Designing a nanobody against a leucine-rich repeat protein from Blautia luti

The nanobody covers a patch of neighbouring loops on its target, a leucine-rich repeat protein from Blautia luti. Valine and isoleucine side chains lie there among threonines, asparagines and charged residues.

Target sequence: MSLRTVTIGKNVTIIGTNAFYGCKKLSKVNGANNVVKIGNSSFTNCGSLSSITVSETVRIIGKQAFYNCKNFKTITIKTSALSTKTIGSNAFTGTYKKPTIKVPAKQMKTYKKLFGLKGMSSKAIYKK

Starting nanobody: QVQLQESGGGLVQPGGSLRLSCTASESLSSFVVMGWYRQISGKERELVARIWIGYGGTDYSDSVKGRFTITRDNTKNTVYLQMNSLKRGDTAVYYCNALRLRGLDLDNIWGQGTQVTVSS

Predicted starting complex, target first:
Amino acid sequence: MSLRTVTIGKNVTIIGTNAFYGCKKLSKVNGANNVVKIGNSSFTNCGSLSSITVSETVRIIGKQAFYNCKNFKTITIKTSALSTKTIGSNAFTGTYKKPTIKVPAKQMKTYKKLFGLKGMSSKAIYKK
Amino acid sequence: QVQLQESGGGLVQPGGSLRLSCTASESLSSFVVMGWYRQISGKERELVARIWIGYGGTDYSDSVKGRFTITRDNTKNTVYLQMNSLKRGDTAVYYCNALRLRGLDLDNIWGQGTQVTVSS
Repeated sequence: MSLRTVTIGKNVTIIGTNAFYGCKKLSKVNGANNVVKIGNSSFTNCGSLSSITVSETVRIIGKQAFYNCKNFKTITIKTSALSTKTIGSNAFTGTYKKPTIKVPAKQMKTYKKLFGLKGMSSKAIYKK
Repeated sequence: QVQLQESGGGLVQPGGSLRLSCTASESLSSFVVMGWYRQISGKERELVARIWIGYGGTDYSDSVKGRFTITRDNTKNTVYLQMNSLKRGDTAVYYCNALRLRGLDLDNIWGQGTQVTVSS
């Protein structure tokens, strides 16, 4: 698939299972401000995806959602509502070795542990 | 099974006001987003207003901005739509809608609808 940029519409609350699976040239995702669920394997093997913002509305990150996003250098997490029950297994497995992860200040310690359990690199840098 | 019950519809003159209520059968904390859609006769159901339960943000369609206000009362499990400066074009069946979080799943729940008629 040759898609490089996607804009998620205002009325989209679910990025479906496998929606961008294997989109190796996808580098930019815009407009995901109303997403509630990032579906299973939705960005698996998006090797050019370097950053994403997970909006305040997100409650669910599916199994393997960002699996093998090898260039995934920057992740901004605005939602405070994630837990072990709402992030699927291996959601961040195979991402960048030392990504920068911006998280809400109140969730810093909790999200560091949580994302590690879901495959995030132990070398990731967590910032406010 | 979770239920949404609308009330407050009725007949009103142009320029008038109504307040719709949508009461959930459980705590609003179970929901991600709640709001109203409307179906004008002969048209598809369209978003009117919604409120994001967690972070509190609101969205309005352009046709109602400045005239309608969505609010909530967590102690009554109720979301309100205050409709001011009503126009004949606001005549529709208004449906309450909610997305309910269940682990990795979402339930899309609709009320039965309440009629709003704007007529002189």

Every structure and outcome here is computed, with nothing measured in a lab. Numbering runs sequentially along each chain rather than by an antibody scheme. Each mutant is made from the parent, the best design so far. Substitutions are always in the nanobody, whose binding loops are CDR1, CDR2 and CDR3.

1. Q: Where does Leu99→Gln land relative to the parent? A: Below it in predicted binding. Leu99 in CDR3 rests against target Thr13, and with glutamine the nanobody cannot be placed reliably. A polar amide probably makes a poor replacement for that hydrocarbon contact.

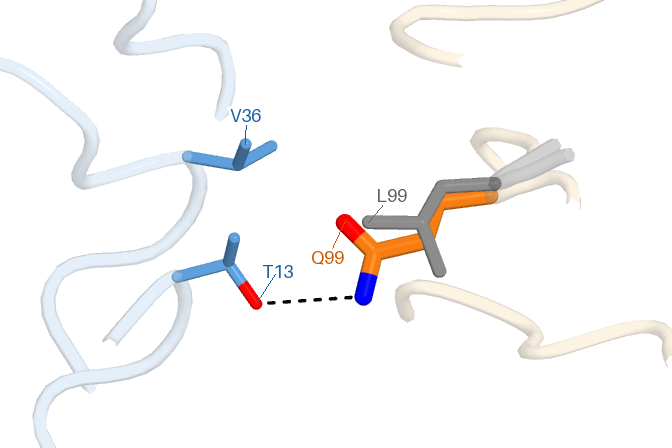
Leu99→Gln with target Thr13 and Val36, showing the old side chain in gray, the new in orange and target residues in blue. These views use one predicted model apiece and draw its polar contacts as dashes; a bond that most other predictions lack is treated as absent in the text.

2. Q: Does Leu104→Asn improve on the parent? A: No, predicted binding declines. Leu104 in CDR3 lies against target Ile60 and Thr86, while its backbone hydrogen-bonds to target Lys37. The mutant has no dependable binding position. Asparagine keeps the same backbone groups, so the likely loss is leucine's nonpolar packing.

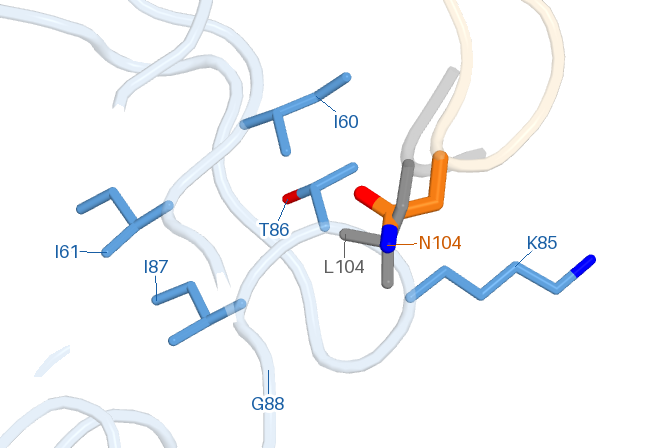
Leu104→Asn with target Ile60, Thr86 and nearby residues.

3. Q: Is binding lost with Asp105→Gly? A: No, it is predicted to be preserved, and the parent stays. Either residue at this CDR3 position only grazes target Lys37 and Ile60, which suggests that the acid contributes little despite the nearby lysine.

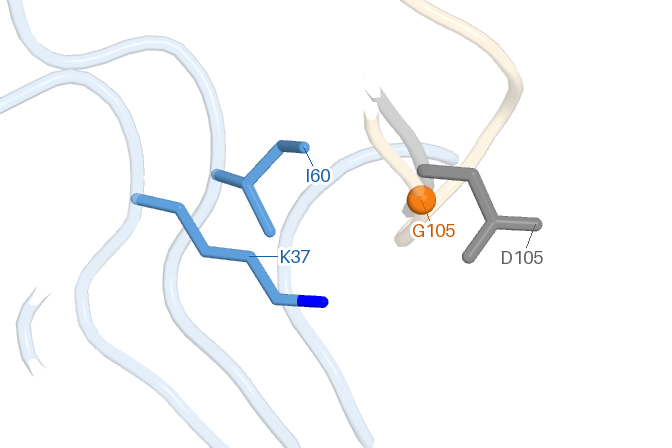
Asp105→Gly with target Lys37 and Ile60.

4. Q: Does Val32→Leu strengthen or weaken the complex? A: It is predicted to weaken it. Val32 in CDR1 fits against target Val36 and Arg59, whereas leucine leaves the arrangement of the two proteins uncertain. Both side chains are nonpolar, so length or shape is the likely problem.

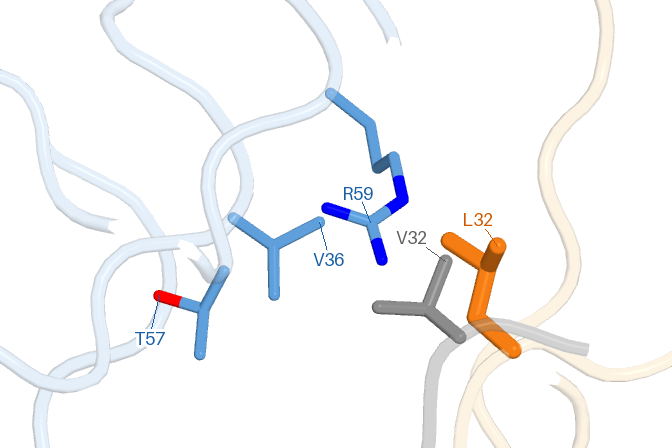
Val32→Leu with target Val36, Thr57 and Arg59.

5. Q: Where does Leu101→Gln stand against the parent? A: On par in predicted binding, so it is not carried forward. Glutamine keeps this CDR3 position's contacts with target Arg59 and Ile60 and adds a hydrogen bond to the Arg59 backbone. Nanobody Leu104 also reaches target Ile87 and Gly88. The cost of stripping water from the amide may offset these gains.

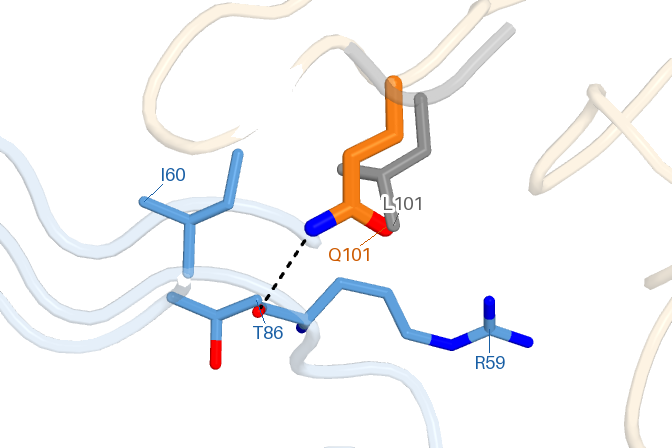
Leu101→Gln with target Arg59, Ile60 and Thr86.

6. Q: Compared with the parent, does Leu104→Arg bind better? A: No, binding is expected to decline. Leucine's fit against target Ile60 and Thr86 gives way to a complex that cannot be modelled with confidence. With both a small polar and a long charged replacement faring worse, this site appears to prefer a hydrophobic side chain.

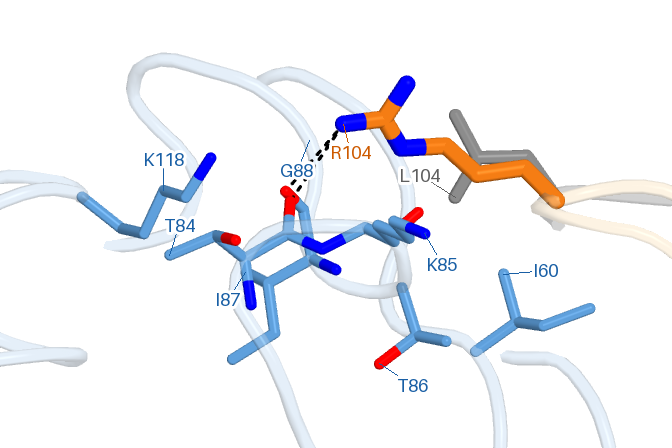
Leu104→Arg with target Ile60, Thr86, Lys118 and nearby residues.

7. Q: Is binding lost with Leu99→Lys? A: Yes, predicted binding declines. Leucine contacts target Thr13, but lysine, like glutamine, yields no trustworthy placement. A flexible chain with a polar or charged tip seems ill suited here.

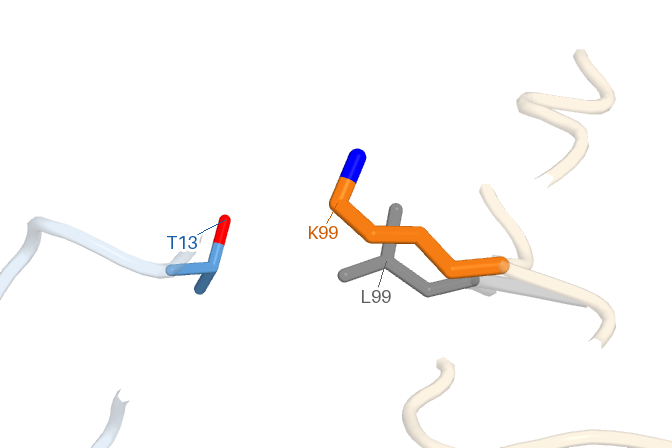
Leu99→Lys with target Thr13.

8. Q: Does Leu106→Phe strengthen or weaken the complex? A: It weakens the modelled complex. Leu106 in CDR3 nestles among target Ile14, Val36 and Ile60, and with phenylalanine no clear binding arrangement emerges. The rigid ring may be too bulky for this hydrophobic patch.

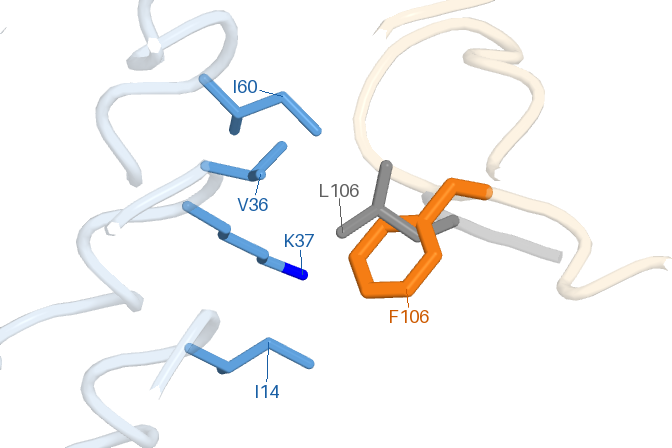
Leu106→Phe with target Ile14, Val36, Lys37 and Ile60.

9. Q: Where does Leu101→Val land relative to the parent? A: Above it in predicted binding, and it becomes the new parent. Valine still meets target Arg59 and Ile60. Nanobody Leu104 gains target Ile87 and Gly88, and nanobody Leu106 gains target Lys37. The shorter side chain may let CDR3 settle closer, although glutamine brings the same Leu104 contacts without benefit.

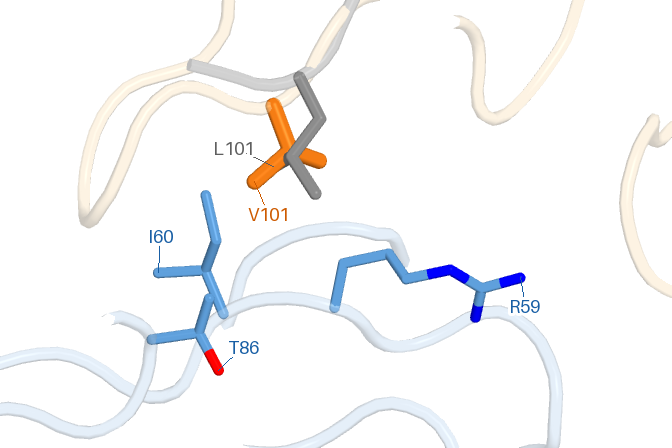
Leu101→Val with target Arg59, Ile60 and Thr86.

10. Q: Does Val32→Met improve on the parent? A: No, computed binding declines. Methionine keeps valine's contacts with target Val36 and Arg59, but nanobody Leu106 loses its hold on target Ile60. Together with the leucine result, this suggests that longer side chains at position 32 disturb the surrounding fit.

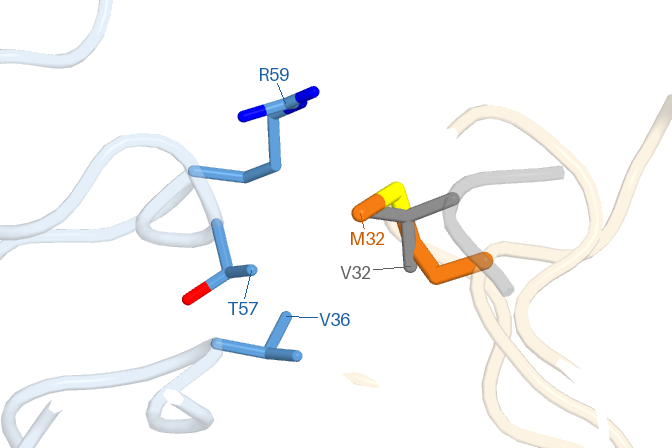
Val32→Met with target Val36, Thr57 and Arg59.

11. Q: Is binding lost with Leu106→Asn? A: Yes, it is predicted to decline. Leucine's packing against target Ile14, Val36, Lys37 and Ile60 is exchanged for a hydrogen bond to Lys37, while nanobody Leu99 picks up target Val36. These additions apparently cannot make up for the lost hydrophobic contact.

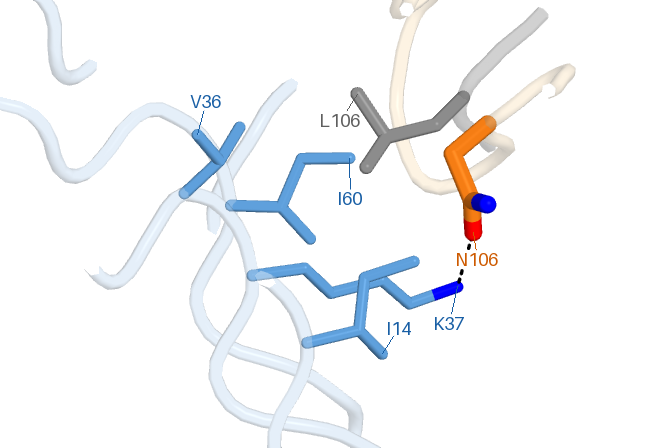
Leu106→Asn with target Ile14, Val36, Lys37 and Ile60.

12. Q: Does Asp105→Phe strengthen or weaken the complex? A: Neither, in the prediction, so Asp105 stays. The ring, like the acid, only brushes target Lys37 and Ile60. With glycine also tolerated, size and charge seem to matter little here.

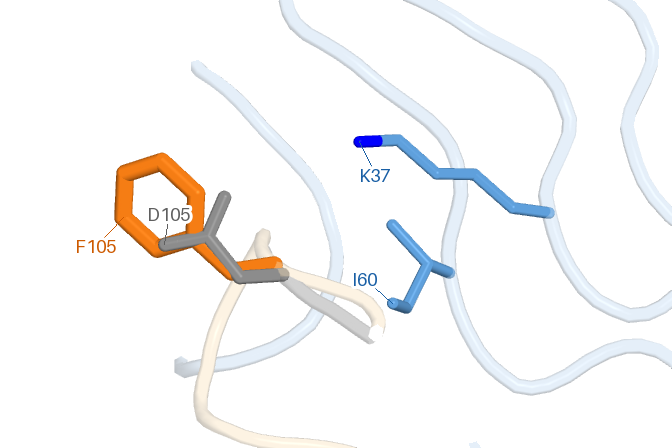
Asp105→Phe with target Lys37 and Ile60.

13. Q: Where does Tyr55→Ser stand against the parent? A: Above it in predicted binding, so Ser55 joins Val101 in the parent. Tyr55 in CDR2 leans on target Thr57, whereas serine makes no lasting contact with the target. The contacts do not explain the gain.

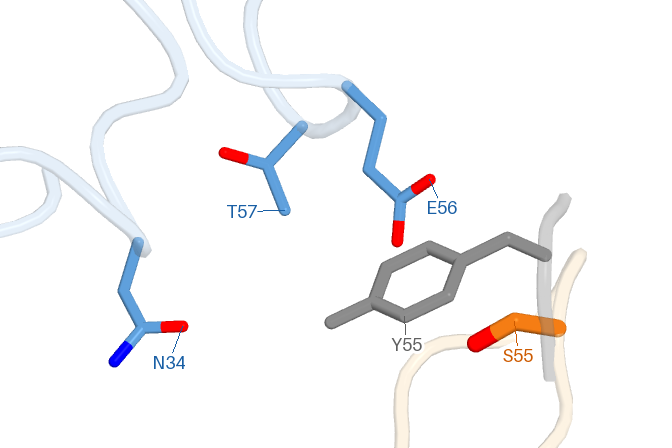
Tyr55→Ser with target Asn34, Glu56 and Thr57.

14. Q: Compared with the parent, does Phe31→Leu/Gly54→Ser/Gly57→Lys/Asp59→Tyr bind better? A: Yes, predicted binding improves, and all four substitutions are carried forward. Position 31 in CDR1 has no consistent target contact before or after. In CDR2, where neither glycine engages the target steadily, Ser54 now skims target Arg59, and Lys57 hydrogen-bonds to target Asn34 and the backbone of Asn33. Nanobody Asp59 only grazes target Asn34, but Tyr59 lies against target Lys10 and Asn11. Nearby, nanobody Arg50 moves its hydrogen bond from the backbone of target Lys10 to that of Asn11, and trades contact with target Asn34 for Thr13. Nanobody Trp52 gains a hydrogen bond to the target's Asn34 backbone, while nanobody Leu47 loses touch with target Asn11. Longer side chains plausibly help CDR2 reach these polar loops, but no single substitution can take the credit.

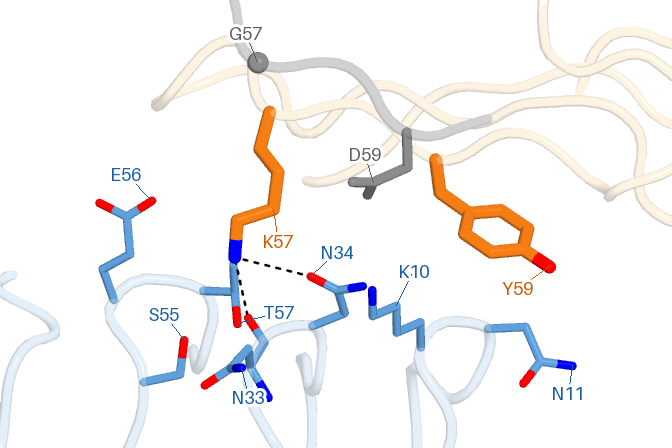
Gly57→Lys/Asp59→Tyr with target Lys10, Asn11, Asn33, Asn34 and nearby residues.

15. Q: Is binding lost with Arg50→His? A: Yes, predicted binding declines. Arg50 in CDR2 hydrogen-bonds to the backbone of target Asn11 and presses against target Thr13, while histidine scarcely reaches Thr13. Nanobody Leu47 regains target Asn11, but nanobody Trp52 loses its bond to the target's Asn34 backbone and nanobody Leu104 loses target Ile60. Histidine is probably too short to do arginine's job.

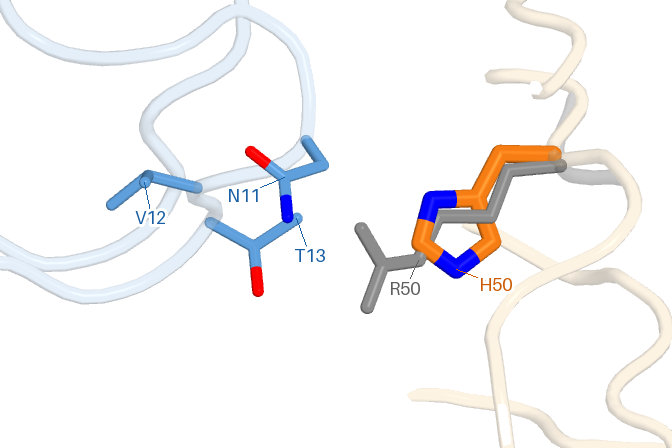
Arg50→His with target Asn11, Val12 and Thr13.

The best design overall is mutant 14, which carries Phe31→Leu/Gly54→Ser/Tyr55→Ser/Gly57→Lys/Asp59→Tyr/Leu101→Val. Its predicted binding is far better than the starting nanobody's, and its interface is modelled with confidence.

Final nanobody: QVQLQESGGGLVQPGGSLRLSCTASESLSSLVVMGWYRQISGKERELVARIWISSGKTYYSDSVKGRFTITRDNTKNTVYLQMNSLKRGDTAVYYCNALRVRGLDLDNIWGQGTQVTVSS

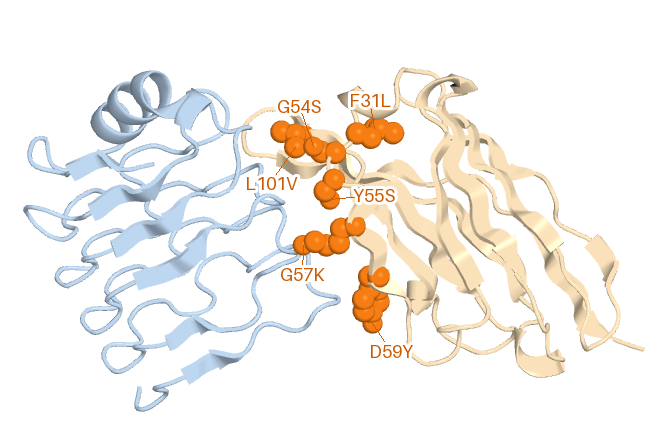
The whole final complex, with the target in pale blue, the nanobody in pale orange and side chains that differ from the start as orange spheres.

Against this target, the predictions favor an aliphatic face on CDR3. Leu99 covers target Thr13, Leu104 covers target Ile60 and Thr86 through Gly88, and Leu106 covers target Ile14, Val36, Lys37 and Ile60. Compact valines are preferred at nanobody positions 32 and 101, both beside target Arg59, while position 105 tolerates very different side chains.

In CDR2, they favor long hydrogen-bond donors and aromatic rings facing the target's loops around Asn11 and Asn34. The nanobody supplies these with Arg50, Trp52, Lys57 and Tyr59, although Trp52 is never varied and the last two are tested only within a group. Serine is preferred to tyrosine at nanobody position 55. The changes the predictions advise against are polar or charged replacements for Leu99 and Leu104, asparagine or a bulky ring for Leu106, longer side chains for Val32, and histidine for Arg50.